# Interface mutations in a nanobody against a hydrogenase maturation protease

The starting design is a nanobody (VHH) modelled with its three CDRs and part of its framework against a helix of a gammaproteobacterial hydrogenase maturation protease. All structures and binding effects described here are computed, not measured in the laboratory.

Target sequence: MKRVVIGIGSPLGADQAGWRVVEQLQQLQQLQQHHSIRDLDYLQLDRPGVALLQQMRGYQQVILVDAVLLGREEMEPVVLERSDLLQQSPSHFSTHATGIAETIALGVVLDELPQQLSLVGVPLFSVDAEFSTEAIQKAVNAVLNLLGMM

Starting nanobody: QVQLVESGGGSVQAGGSLRLSCAASGYTYSNNIIGWFRQAPGKEREGVAALGVGDGTGYYADSVKGRFTVSLDNAKNTVYLQMNSLKPEDTALYYCAAIVIKVSRGGLWGLTFYWGQGTQVTVSA

Backbone model:
């Protein structure tokens, strides 16, 4: 089963949270010498827009990691599964919502969405704030759980 | 009230060409994905082409790549599907769909689908 974790972000301060989660996952994998390295890829993308759909091709499981603005302090990540992402009414948000929404819509039209698609949202107080170490660690754990590696 | 009307279907021999149109009323295409779908008798409906938001980039299923081209005429608020080198297996009822992306403040989003009635394309051997 070919799998990928994709951190979505931008260079703006805490908007890098998705990238930080991927970096920590890669560090953890190196320390533990996981046997699934050949079946699991990691990507960091800068505001990919619809190119995200091309990056997901060929994977059976895709986990997107992105920052989400909740308007208050929160440490627990938002975890959305494929059915949540396909809902026809507002049900979630991210700092890159337009690009993710376009990617999902195109994937529906072309039947190119991965069989397993998840979004892990790293909560941010504001775009200009520093990362919460606890929020990043909890997001790492959520990704590991989705991968079946807890 | 969003309405989509397809036109341009018909009968053609293999190797021929047809141009389908999808005219919209009740909104504009500027912030939406426009998809073309087809359904042959006894088969599930399948997506064949899409027009992305913004720069008019077309996206295509592998079965039609290189033969079909999607485009937008903003002045007429109409999306076109140019179908070249048609094959009998392209015979189907063709639909356009608008996939409206709504993004609220704070990044909430949702998708709403609007469908046309369909136009028949028949390709004889």
């Amino acid at each position: 089963m070919k799998r990928v974790v994709i951190g979505i972000g931008s260079p703006l301060g805490a908007d890098q949270a998705g990238w930080r989660v991927v970096e920590q996952l890669q560090q953890l994998q190196q320390l533990q010498q996981h046997h699934s390295i050949r079946d699991l890829d990691y990507l960091q993308l800068d505001r990919p827009g619809v190119a995200l759909l091309q990056q997901m091709r060929g994977y059976q499981q895709v986990i997107l990691v992105d920052a989400v603005l909740l308007g208050r302090e929160e440490m627990e990540p938002v975890v959305l599964e494929r059915s949540d992402l396909l809902q026809q009414s507002p049900s979630h948000f991210s700092t890159h919502a337009t690009g993710i929404a376009e990617t999902i819509a195109l994937g529906v039209v072309l039947d190119e969405l991965p069989q397993q698609l998840s979004l892990v949202g790293v909560p941010l107080f504001s775009v200009d704030a520093e990362f919460s170490t606890e929020a990043i660690q909890k997001a790492v754990n959520a990704v590991l759980n989705l991968l079946g590696m807890m | 009230q969003v309405q989509l009307v397809e036109s341009g279907g018909g009968s053609v021999q293999a190797g021929g060409s047809l141009r389908l149109s999808c005219a919209a009323s009740g909104y504009t295409y500027s912030n939406n994905i426009i998809g073309w779908f087809r359904q042959a008798p006894g088969k599930e409906r399948e997506g064949v082409a899409a027009l992305g938001v913004g720069d008019g980039t077309g996206y295509y299923a592998d079965s039609v790549k290189g033969r079909f081209t999607v485009s937008l005429d903003n002045a007429k608020n109409t999306v076109y599907l140019q179908m070249n080198s048609l094959k009998p297996e392209d015979t189907a009822l063709y639909y356009c769909a608008a996939i409206v992306i709504k993004v609220s403040r704070g990044g909430l989003w949702g998708l709403t689908f609007y469908w046309g009635q369909g136009t028949q394309v028949t390709v004889s051997a």

Numbering is sequential along each chain rather than following an antibody scheme. Binder Ile33, Phe37, Ala50, Val53, Tyr59 and Ile99 cover the target helix between Glu102 and Val109. From CDR3, Ile101, Trp109, Leu111 and Phe113 also lie against this helix, while Leu108 meets His92 in a neighbouring target loop. Each mutant is compared with the parent, the best design so far.

## CDR3 and the helix face

Y59T + G106S + L108E is expected to reduce affinity. Binder residue 59 trades an aromatic contact with target Leu106 for a smaller one with Leu110, and residue 108, now charged, moves from target His92 to Ser91. Binder Ser106 only brushes the surface, so lost hydrophobic packing may go uncompensated.

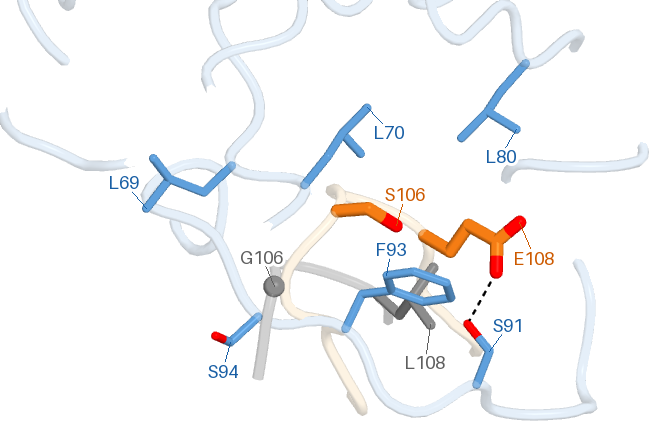
L108E and G106S near target Ser91, Phe93 and Leu69, with the old binder overlaid on the new pose (old side chains gray, new orange, target blue). In every panel, a dashed line is a polar contact in that particular model; a bond that most other predictions lack is treated as absent in the text.

T112N + F113M leaves predicted affinity essentially unchanged. Binder Asn112 gains a hydrogen bond to the backbone of target Gln88, but Met113 only grazes target Val108, against which the phenylalanine rests. The effects may cancel, and the parent is retained.

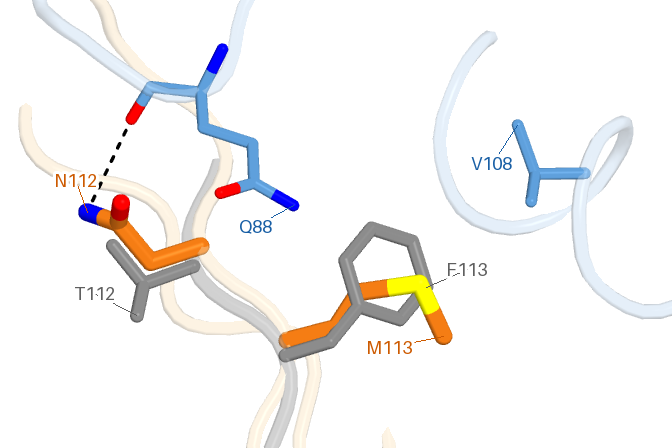
F113M and T112N beside target Val108 and Gln88.

G35R + Y59R + I99L comes out far behind in the prediction, with no reliable binding mode. In the parent, binder Gly35 and Ile99 face target Val109, and Tyr59 covers target Leu106. Long, charged arginines plausibly suit this nonpolar face poorly.

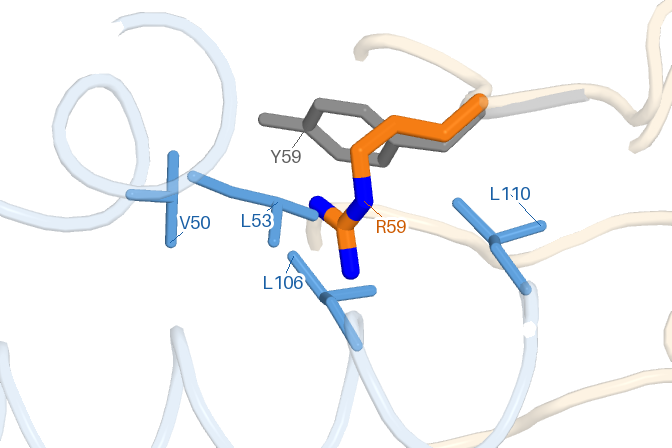
Y59R overlaid on the parent's pose, near target Val50, Leu106 and Leu110.

For G35Y + W109A, the model expects a large loss of affinity and cannot place the binder confidently. Alanine removes the indole that spans target Leu85, Ala97, Ala101 and Ile104, while tyrosine may crowd the space by target Val109. Either could be responsible.

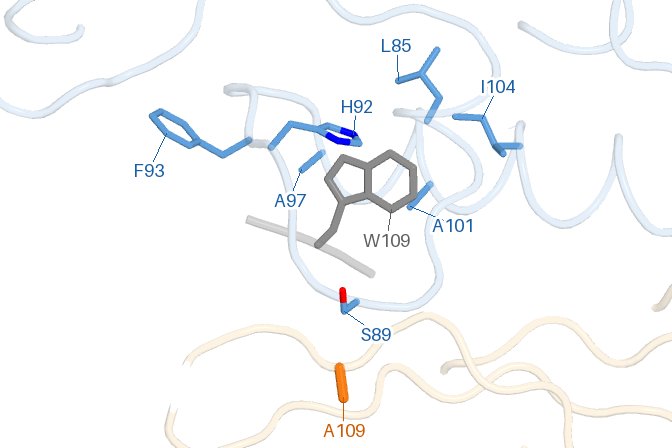
W109A overlaid on the parent's pose, among target Leu85, Ala97, Ala101 and Ile104.

G52I + V103I is expected to enhance affinity and becomes the parent. In CDR2, Ile52 reaches target Val50, where glycine has no stable contact. In CDR3, Ile103 settles against target Ala97 and Thr98, which valine only skims. The added nonpolar surface apparently outweighs the lost contact between binder Val53 and target Glu102.

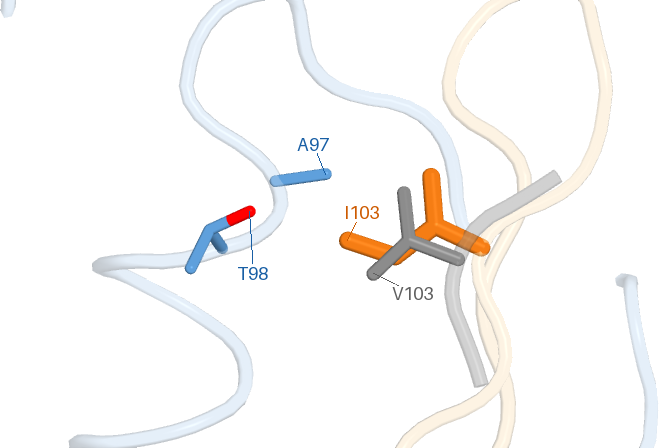
V103I beside target Ala97 and Thr98.

I52N + F113Q comes out behind in the prediction. Binder Asn52 gives up target Val50, and Gln113 only lightly meets target Val108. Both mutations replace hydrophobic partners of valines with polar amides, a likely cost despite added packing by binder Ile99.

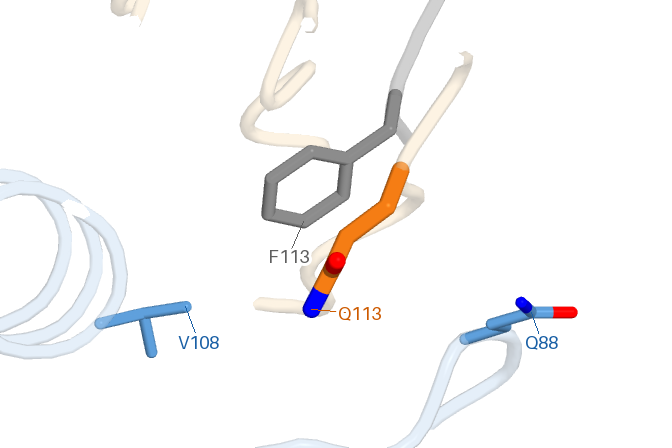
F113Q near target Gln88 and Val108.

## The target loop and flanking helices

G106L + G107F makes no appreciable difference to predicted affinity and is not adopted. Binder Phe107 lies against target Phe93, Ser94 and Ala97, while Leu106 remains as peripheral as the glycine. The contacts do not explain why the extra packing brings no benefit.

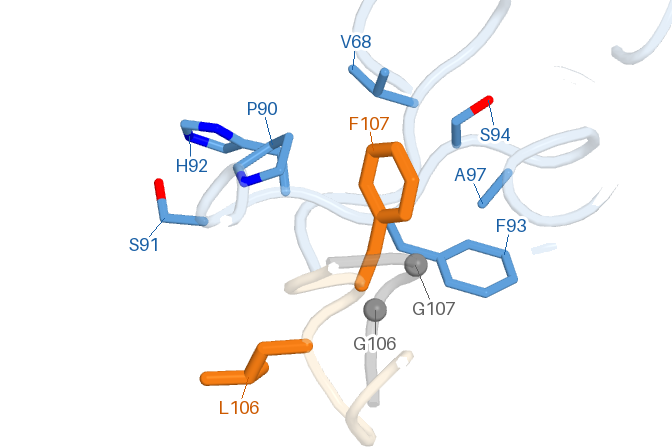
G107F and G106L along target Pro90 to Ser94 and Ala97.

I33Y + L108W is expected to reduce affinity sharply. In CDR1, Tyr33 keeps target Glu102 but loses Ala105. Binder Trp108 contacts target Pro90, Ser91 and His92, whereas leucine contacts Ser91 and Phe93. New backbone hydrogen bonds form elsewhere, so the size of the loss is not readily explained.

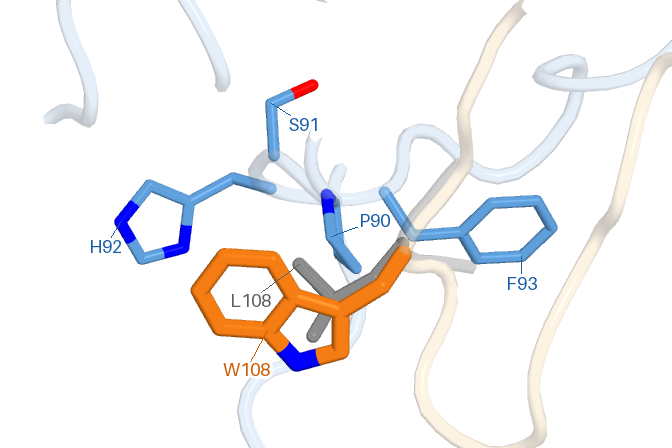
L108W against target Pro90 to Phe93.

G35R + I103T falls far behind in the prediction and yields no dependable pose. Threonine offers target Ala97 and Thr98 less nonpolar surface than isoleucine. However, every mutant so far that enlarges binder Gly35 loses its pose, suggesting little room there.

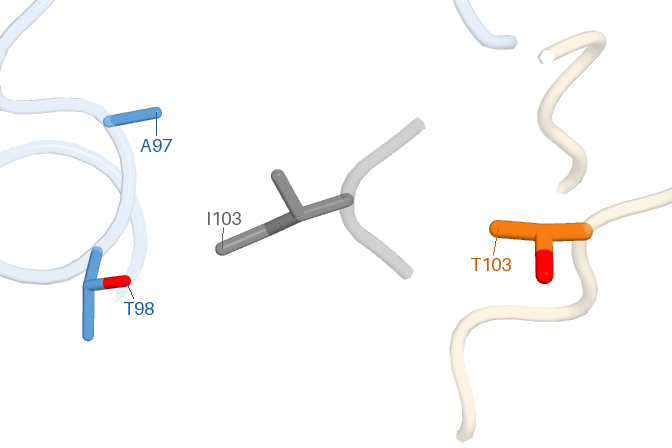
I103T overlaid on the parent's pose, beside target Ala97 and Thr98.

With A50T + I101E, predicted affinity drops steeply and the pose shifts. Binder Thr50 still meets target Val109. Binder Glu101 hydrogen-bonds to target Thr95 but leaves Glu102, possibly through charge repulsion. Binder Trp109 gains loop contacts but loses target Ile104, and binder Ile103 loses target Ala97.

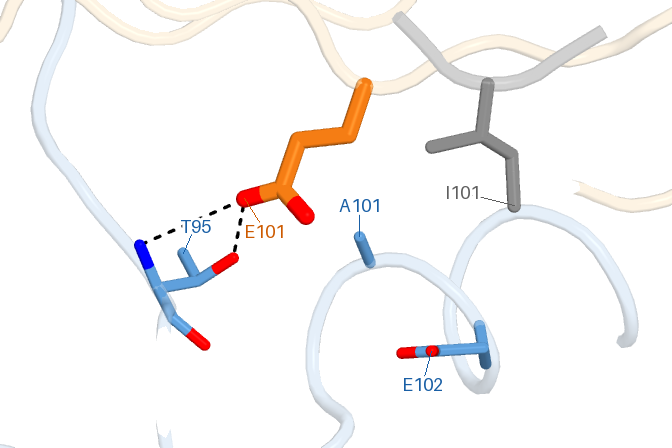
I101E with target Thr95, Ala101 and Glu102.

S104D + L111F comes out ahead in the prediction, and both mutations are carried forward. Whereas binder Leu111 contacts target Ala105, Phe111 also reaches Leu86, Ala101 and Ile104, bridging two helices. Binder Asp104 has no stable contact, so the ring is the likelier contributor, although a salt bridge also appears between binder Asp62 and target Arg57.

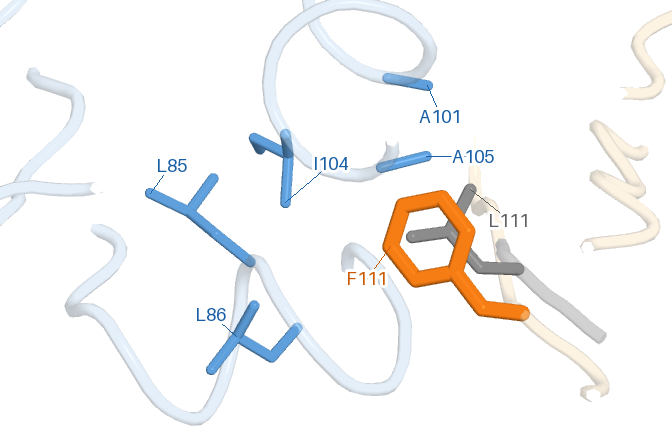
L111F among target Leu86, Ala101, Ile104 and Ala105.

G106W + W109T is expected to reduce affinity. The parent's Trp109 nestles among target Leu85, Ala97, Ile100, Ala101 and Ile104, and hydrogen-bonds to the backbones of Leu85 and Ser89. Threonine retains only Ala101, and binder Phe111 also loses helix contacts. Binder Trp106 merely brushes target Phe93 and seems no substitute.

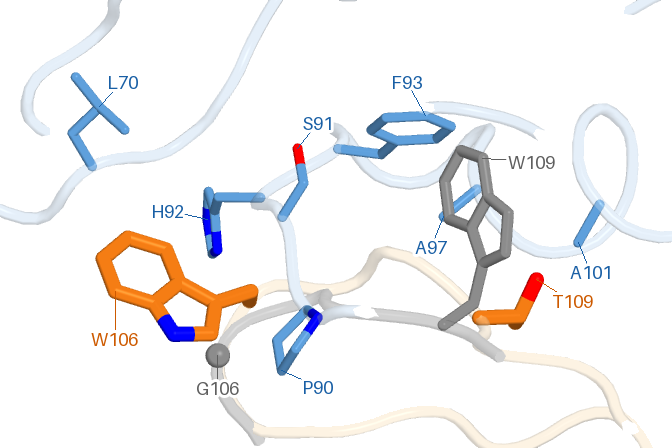
W109T and G106W near target Phe93, Ala97 and Ala101.

## The CDR2 edge and the CDR3 flank

The prediction places N31D + Y59W + G106S behind the parent. Binder Trp59 preserves tyrosine's contacts with target Val50 and Leu106 and adds Gln54, while binder Asp31 and Ser106 have no lasting partners. These contacts offer no clear cause.

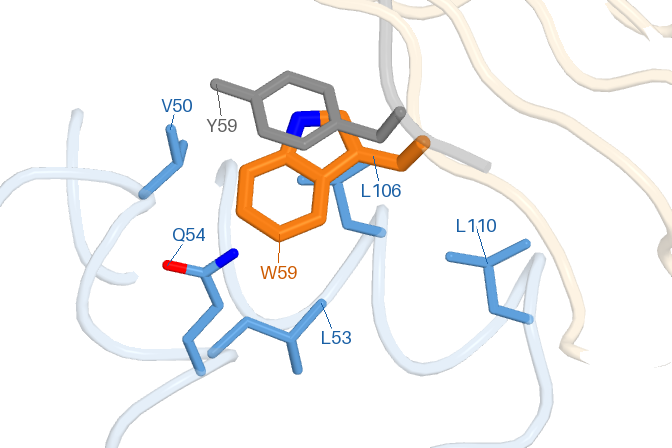
Y59W beside target Val50, Gln54 and Leu106.

L108G + G110T + F113W is expected to enhance affinity and becomes the parent. Binder Gly108 gives up leucine's packing on target Ser89 to Ser91, Thr110 now rests against target Gln88, and Trp113 keeps target Val108 covered. Glycine may let CDR3 lie more comfortably along the target loop, but no mutation is tested alone.

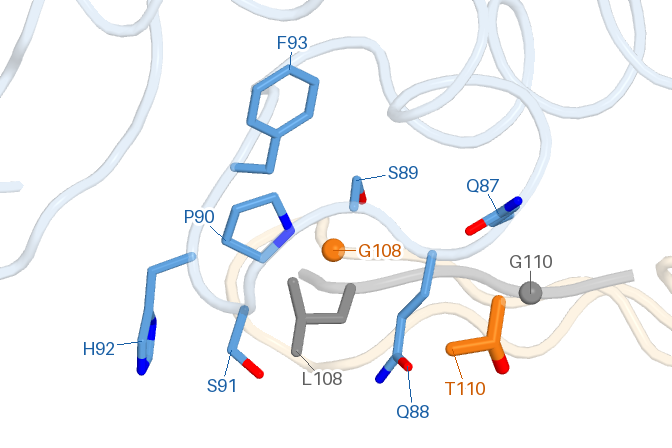
L108G and G110T along target Gln87 to Phe93.

A50M + I101Y + F111W comes out far behind in the prediction. Binder Met50 extends beyond target Val109 to Ala105 and Leu106, but binder Tyr101 loses target Ala101. Binder Trp111 gains a backbone hydrogen bond with target Gln88 while losing Leu86 and Ala105. The larger side chains may overfill an already close fit.

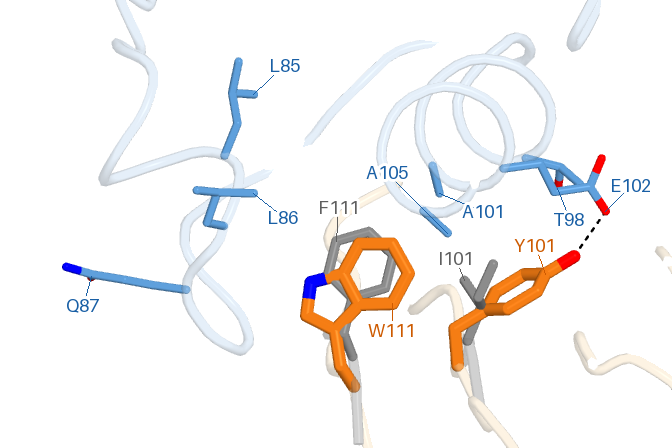
F111W and I101Y near target Leu86, Ala101, Glu102 and Ala105.

A large reduction in affinity is predicted for A50T + G107K + F111W. Binder Thr50 adds target Leu106 and Leu110, but Lys107 lacks glycine's backbone hydrogen bond to target Ser94. Binder Trp111 bonds to the backbone of target Gln87 and again loses Leu86, while binder Trp109 loses its bond to target Leu85. Together these suggest a less well seated CDR3.

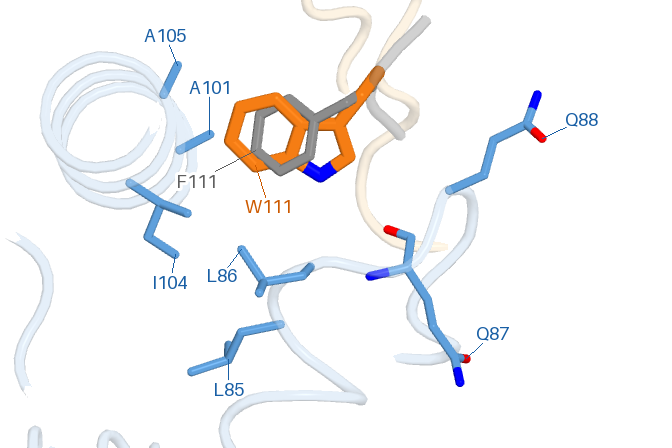
F111W among target Leu86, Gln87, Ile104 and Ala105.

G35L + G108L + T110D is expected to reduce affinity greatly, and the binder adopts a different pose. Binder Leu35 meets target Ala105, Leu108 lands on target Leu69, His96 and Val127, and Asp110 leaves target Gln88 to hydrogen-bond with Ser94. Earlier parents accommodate Leu108, so crowding at binder position 35 or the new charge at 110 is a likelier cause.

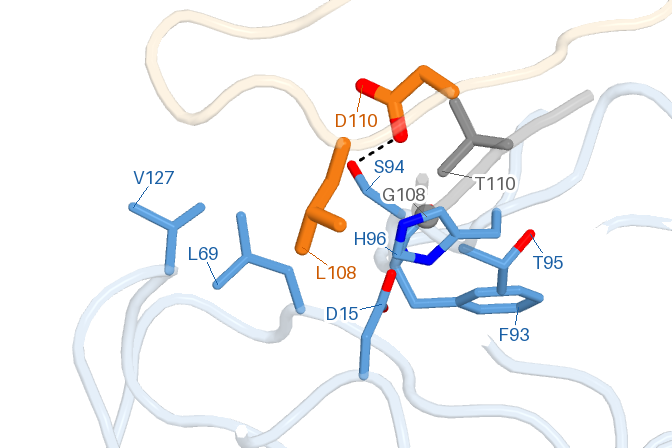
G108L and T110D near target Leu69, Ser94, His96 and Val127, with the old binder overlaid on the new pose.

## The interface as a whole

The best design carries G52I + V103I + S104D + L108G + G110T + L111F + F113W. It comes out far ahead of the starting design in the prediction, with a confidently modelled interface.

Final nanobody: QVQLVESGGGSVQAGGSLRLSCAASGYTYSNNIIGWFRQAPGKEREGVAALIVGDGTGYYADSVKGRFTVSLDNAKNTVYLQMNSLKPEDTALYYCAAIVIKIDRGGGWTFTWYWGQGTQVTVSA

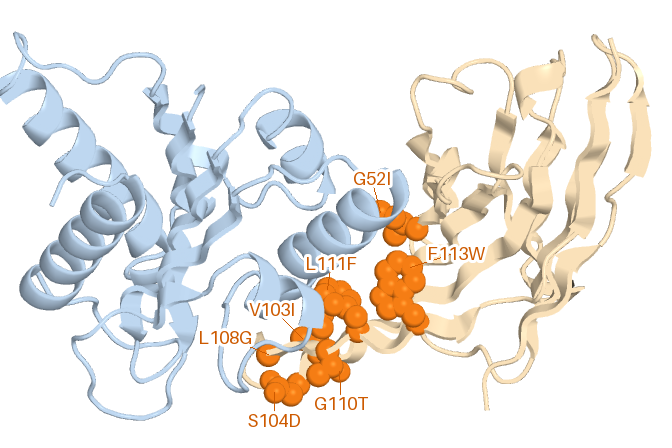
The final complex, with the target pale blue, the binder pale orange and side chains that differ from the start as orange spheres.

Because mutations are combined, preferences at individual positions remain inferences. The predictions favor hydrophobic coverage of the target helix from Ala97 to Val109. Binder Trp109 and Phe111 form the core, joining this helix to target Leu85 and Leu86. Isoleucines at binder positions 33, 101 and 103 line the helix, and Ile52 reaches target Val50. Aromatic rings at binder positions 37, 59 and 113 suit target Val109, Leu106 and Val108, respectively.

Along the target loop, the predictions favor mostly small residues and hydrogen bonds. Binder Gly106, Gly107 and Trp109 pair backbone to backbone with target Phe93, Ser94 and Ser89, while binder Asp104 bonds to target Ser91. Binder Gly108 leaves room, and Thr110 meets target Gln88.

The predictions argue against enlarging binder Gly35 or Ala50 opposite target Val109, shrinking binder Trp109, replacing binder Phe111 with tryptophan, or substituting polar or charged side chains for the hydrophobic ones facing the helix.